# Designing a minibinder against Cystatin-B

The binder covers a surface of Cystatin-B, from Clupeocephala, where a positively charged helix lies beside hydrophobic strands and their neighbouring loops. The 72-residue binder meets it with its second and third helices and the loop between them.

Target sequence: MFYMWTESEQFGIMSMTGMSSELQDAIPEVQIICRKIRPHAEIQAGKNYYVFIAVKYKTQLVNGTNYFIKVHVGGDEYVHLRVYESLPHAGSKLELCGIQMSKTRFDPVEFF

Starting binder: MTLEEMYERAKKLRERFAKKLEEEGDEKYRELIESIEAIIRALEVALENPEYDLDPDVFSVIARFITAYERQ

All structures here are computed, and every verdict on binding comes from a prediction rather than a measurement. Each trial alters the parent sequence, meaning the best design so far, and is compared with it. Swapped residues are always the binder's, and the residues they touch are the target's.

## The third helix and its neighbours

Q: In trial 1, what does V58->F/Y69->W do? Binder V58 rests against target I53 and H72, and Y69 against P28.

A: The design ranks far worse. F58 keeps the same partners, while W69 only grazes P28. One or both larger side chains may fit poorly.

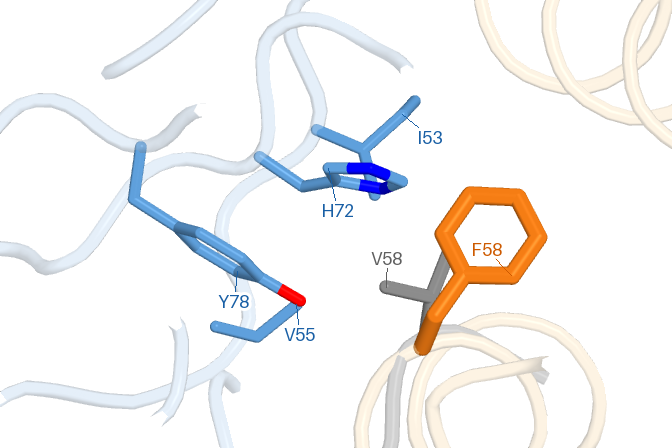
V58->F near target I53 and H72, with the old side chain gray, the new one orange and target residues blue. The close-ups each come from a single predicted structure, whose polar contacts are dashed; the discussion ignores those that don't recur across predictions.

Q: Binder D55 hydrogen-bonds to Y78 and forms a salt bridge with R105, while F65 covers P28 and Q31. How does trial 2, D55->Y/F65->K, fare?

A: Predicted affinity falls sharply. The binder cannot be placed reliably, so contacts cannot explain the result.

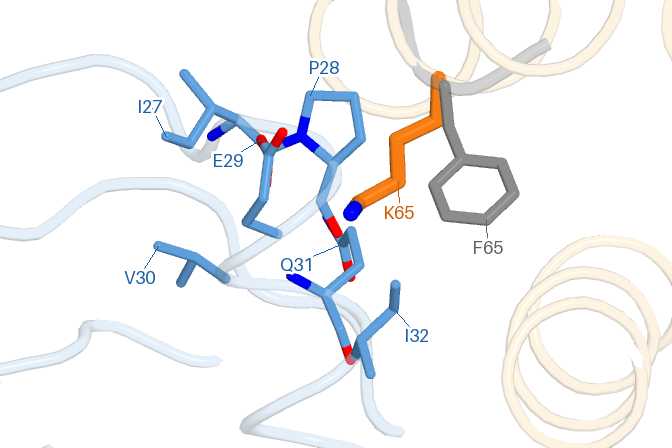
F65->K, laid onto the parent sequence's pose, near target P28 and Q31.

Q: What follows from A38->D/Y52->E/F65->Q in trial 3? A38 skims R35 and I53, Y52 has no lasting partner, and F65 covers P28 and Q31.

A: It ranks better and becomes the parent sequence. D38 hydrogen-bonds to Q31, E52 brushes G75, and Q65 keeps P28. Binder E34 and R64 gain salt bridges to R35 and D25, respectively. Added negative charge may suit the basic target helix, though no swap is isolated.

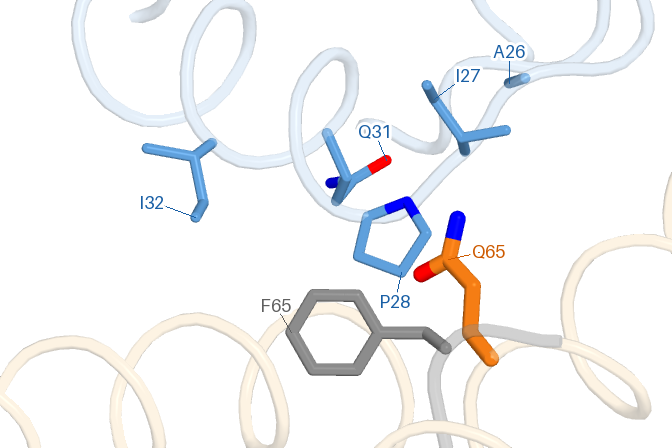
F65->Q beside target P28 and Q31.

Q: Trial 4 makes D38->A/Q65->L/A68->M. D38 bonds to Q31, Q65 lies against P28, and A68 scarcely reaches that proline. What happens?

A: The ranking hardly moves, and the swaps are not kept. L65 contacts P28 and Q31, M68 contacts P28, and A38 loses the hydrogen bond. Extra hydrophobic packing may offset that loss.

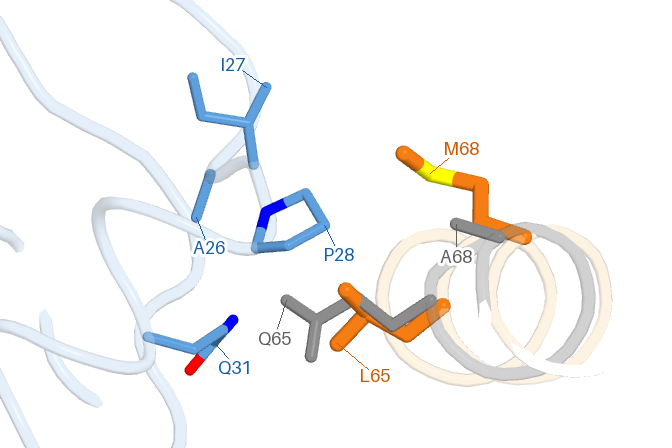
Q65->L/A68->M around target P28 and Q31.

Q: Binder E34 pairs with R35, V45 touches Y50 and V51, and V61 touches V55. What comes of trial 5, E34->L/V45->L/V61->A?

A: The set is expected to hurt. L34 touches R35 without a salt bridge, L45 loses V51, and A61 still meets V55. Hydrogen bonds to target Q31 and Y50 also vanish, suggesting a poorer fit along the second helix.

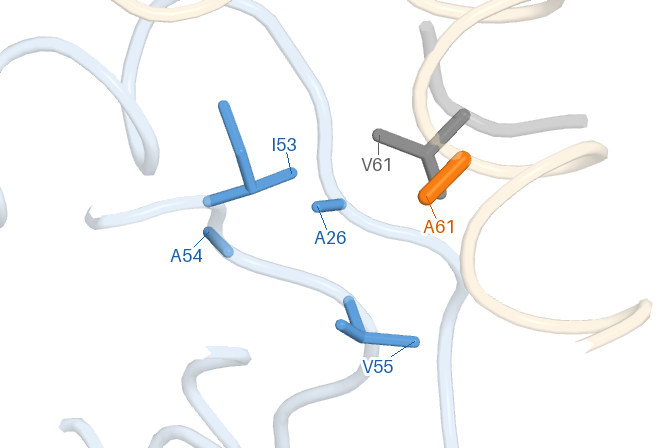
V61->A near target A26 and V55.

## The target helix and flanking loops

Q: How does D38->E/D57->Y rank in trial 6, given that D38 bonds to Q31 and D57 leans on K56?

A: It ranks about level, so the parent sequence stays. E38 forms a salt bridge with target R38, and Y57 reaches V55, Y78 and R105. Binder E34 loses its bridge to R35, perhaps cancelling the gains.

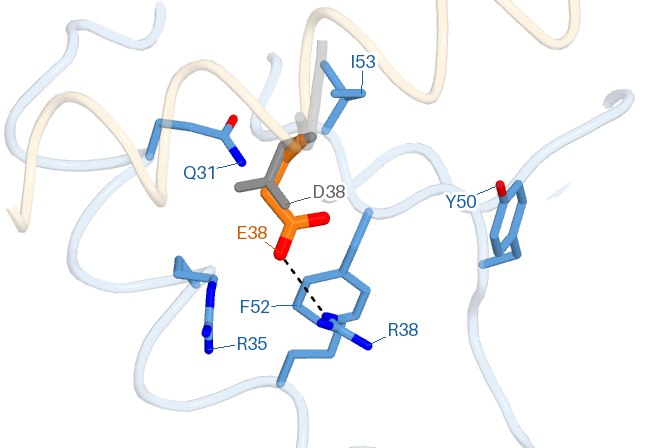
D38->E near target Q31, R35 and R38.

Q: Binder R41 bonds to the Y50 backbone near the like-charged target R38, R64 pairs with D25, and Q65 touches P28. What about R41->Q/R64->K/Q65->M, trial 7?

A: The swaps are predicted to be harmless but are not adopted. Q41 sheds both the repulsion and the hydrogen bond, plausibly an even trade. K64 keeps the salt bridge, and M65 spreads over A26, I27, P28 and Q31.

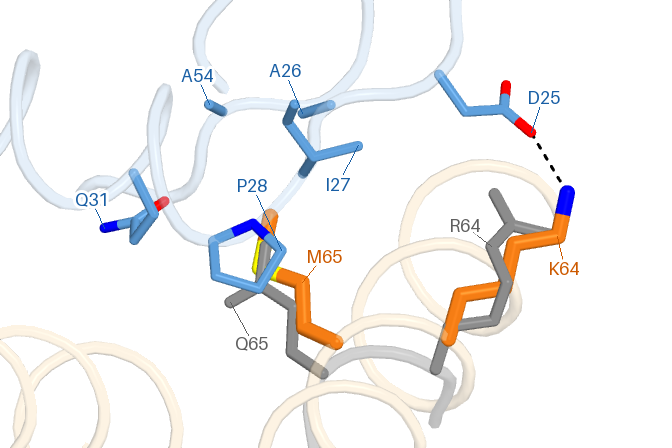
R64->K/Q65->M beside target D25 and P28.

Q: Trial 8 brings E34->M/D53->V/Q65->K. E34 pairs with R35, D53 makes a backbone hydrogen bond with R105, and Q65 touches P28. What results?

A: The combination is computed to be strongly unfavorable. M34 loses the salt bridge and V53 loses R105. K65 bonds to Q31 and the A54 backbone, which may not repay moving its charge out of water.

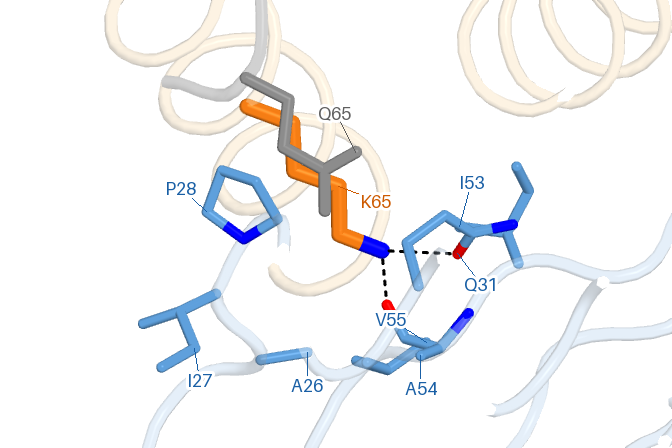
Q65->K among target A26, Q31 and A54.

Q: Binder E31 pairs with R35, A42 sits on I53, and D57 meets K56. Where does E31->K/A42->Q/D57->E leave trial 9?

A: It ranks much worse. K31 gives up the salt bridge, Q42 bonds to the F52 backbone, and E57 only skims Y78 and R105. Placing lysine by a basic helix is one plausible cause.

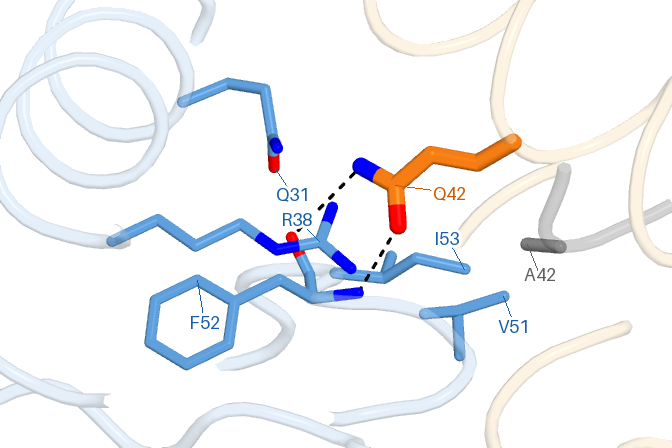
A42->Q near target F52 and I53.

Q: In trial 10, E34->W/D38->Y/R64->H replaces the polar partners of R35, Q31 and D25, respectively. What is the effect?

A: Predicted affinity falls. W34 lies on R35, Y38 bonds to target R38 and touches F52, and H64 has no steady partner. The aromatic contacts probably fail to replace the lost salt bridges.

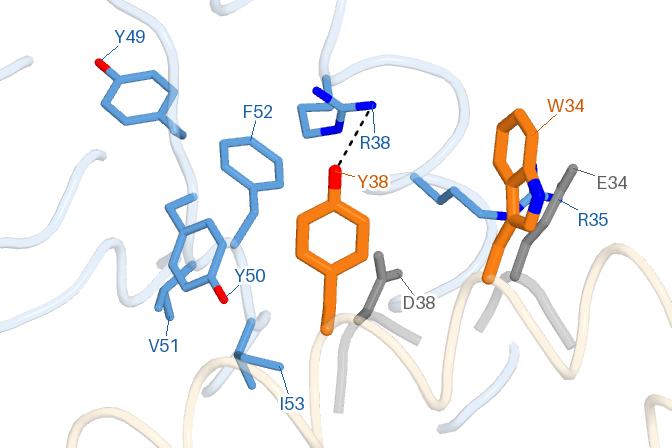
E34->W/D38->Y near target R35, R38 and F52.

Q: What does trial 11, E34->D/D57->E/Y69->R, do where E34 pairs with R35, D57 meets K56 and Y69 meets P28?

A: It is computed to be neutral and is not carried forward. D34 retains the salt bridge, E57 forms one with K56, and R69 still touches P28. Keeping the negative charge at 34 may matter more than side-chain length.

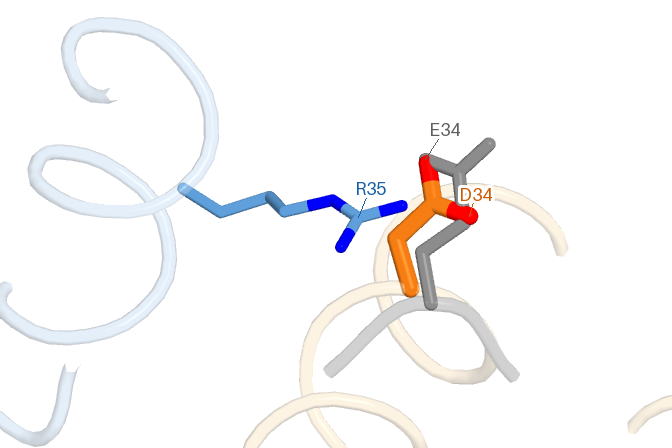
E34->D beside target R35.

Q: Binder S35 grazes I32 and R35, I62 grazes I53, and R64 pairs with D25. How does trial 12, S35->A/I62->E/R64->F, turn out?

A: It is predicted to be very harmful, and the binder shifts position. A35 meets P28, Q31 and I32, F64 trades D25 for P28, and E62 finds no steady partner. A charge at 62 may disturb the binder's own packing.

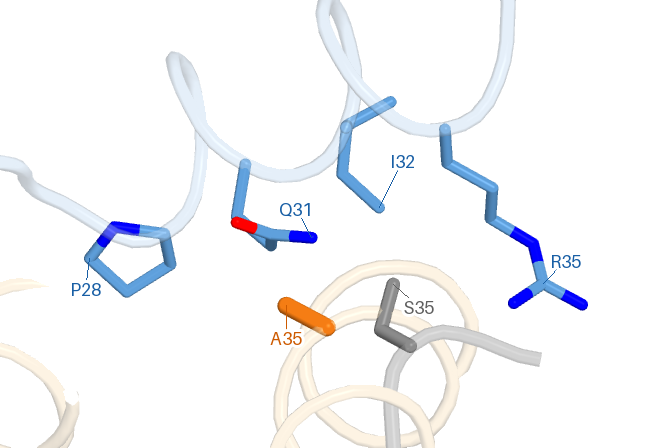
S35->A near target P28, Q31 and I32.

## The target strands and the start of its helix

Q: Trial 13 makes D55->L/D57->N/Q65->H. D55 bonds to Y78 and touches R105, D57 meets K56, and Q65 meets P28. What follows?

A: Predicted affinity falls steeply. L55 touches Y78 and R105 without the hydrogen bond, N57 hardly reaches V55, and H65 covers A26 through P28 and Q31. Removing acids near target R105 and K56 may be the cost.

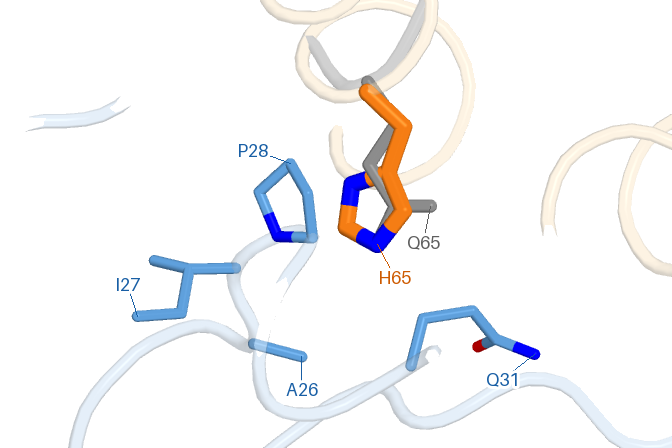
Q65->H beside target A26, I27, P28 and Q31.

Q: With V61 on V55, Q65 on P28 and A68 just reaching P28, what does V61->L/Q65->W/A68->S do in trial 14?

A: It ranks about the same, leaving the parent sequence in place. L61 adds A26, W65 packs broadly and bonds to the A26 backbone, and S68 loses touch. Extra contact here seems to earn little.

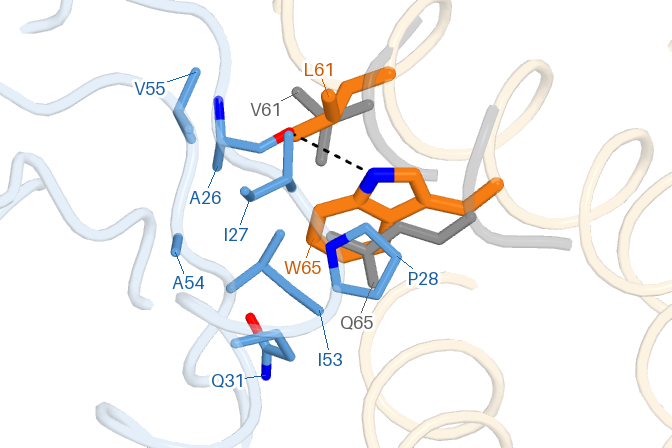
V61->L/Q65->W near target A26, P28 and V55.

Q: Binder A42 rests on I53, and R64 pairs with D25. What about A42->I/R64->Y in trial 15?

A: Predicted affinity holds steady, and neither swap is kept. I42 adds V51 and H72, while Y64 moves to P28. Wider packing may balance the salt bridges lost from binder positions 64 and 34.

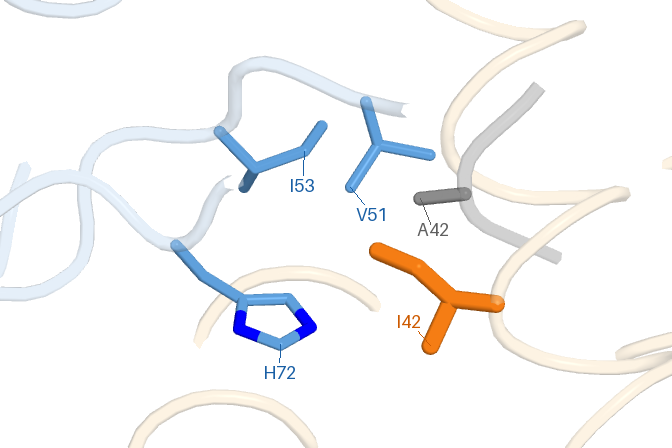
A42->I among target V51, I53 and H72.

## Around target Q31

Q: How does trial 16, D38->Q/I62->V, fare, when D38 bonds to Q31 and I62 only brushes I53?

A: The pair is computed to be unfavorable. Q38 bonds instead to the Y50 and F52 backbones, and V62 still brushes I53. Losing negative charge near the target's arginines could contribute, although trial 4 tolerated that, so the smaller residue at 62 may also matter.

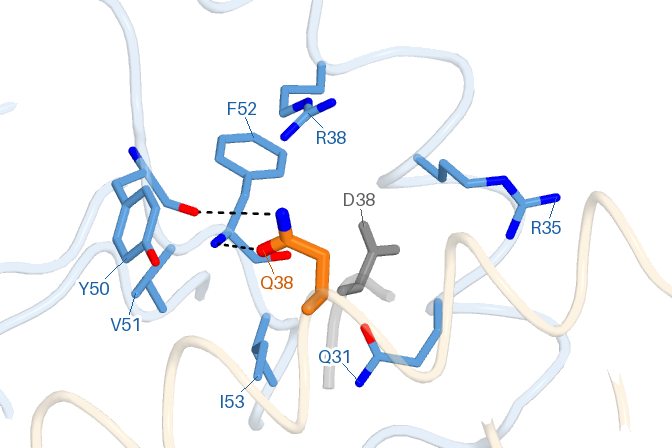
D38->Q near target Q31, Y50 and F52.

Q: Binder S35 lightly touches I32 and R35, and Y69 lies on P28. What comes of S35->A/Y69->F in trial 17?

A: The pair is expected to help and enters the parent sequence. A35 settles against Q31 and I32, F69 keeps P28, and binder D38 gains a salt bridge to R35. Each swap removes a hydroxyl, which may ease nonpolar packing. A35 also appeared in trial 12, suggesting its companions caused that drop.

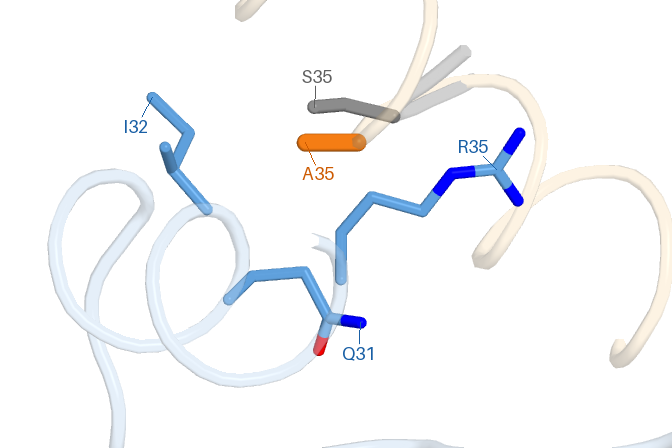
S35->A beside target Q31, I32 and R35.

Q: Binder D57 now grazes V55, and Q65 rests on A26 and I27. What does D57->M/Q65->R do in trial 18?

A: It ranks worse. M57 contacts V55, K56 and K70, and R65 bonds to the A26 and I27 backbones. Binder E31 loses I32 and its salt bridge to K36, which may outweigh those additions.

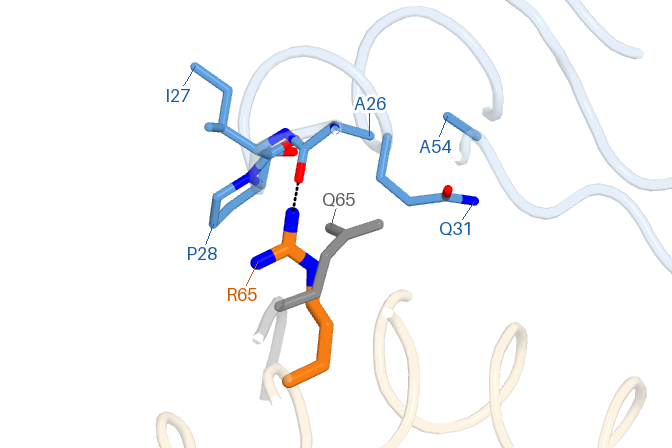
Q65->R near target A26, I27 and P28.

## The whole interface

The best design comes from trial 17. It carries S35->A/A38->D/Y52->E/F65->Q/Y69->F and ranks better than the start, with a confidently predicted interface.

Final binder: MTLEEMYERAKKLRERFAKKLEEEGDEKYRELIEAIEDIIRALEVALENPEEDLDPDVFSVIARQITAFERQ

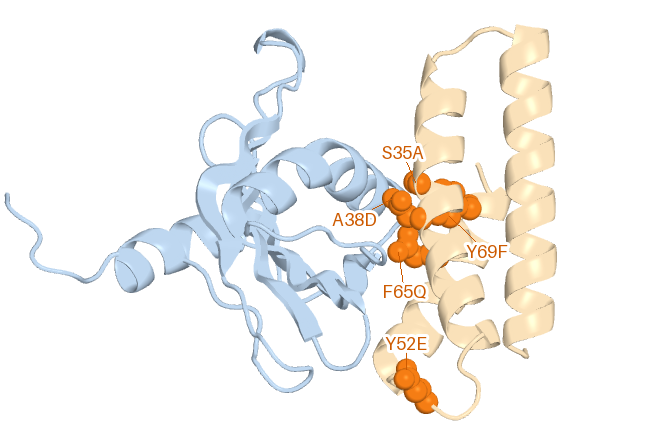
The final complex, with the target pale blue, the binder pale orange and side chains that differ from the start as orange spheres.

The predictions favor acidic binder residues along the target's basic helix: E31 at K36, E34 at R35, and D38 at Q31, R35 and R38. At the edges, they favor binder D55 against Y78 and R105, and a positive residue at 64 pairs with D25.

Compact nonpolar side chains carry the modelled packing: binder A35 on Q31 and I32, A42 on I53, V45 on Y50 and V51, V58 on H72 and Y78, and V61 on V55. Binder F69 covers P28, and position 65 accepts several uncharged residues.

The predictions argue against positive charge at binder 31 or 65, hydrophobic replacements at 34 or 55, a bulky ring at 58, and an acid at 62. Every trial combined swaps, so each of these preferences remains an inference.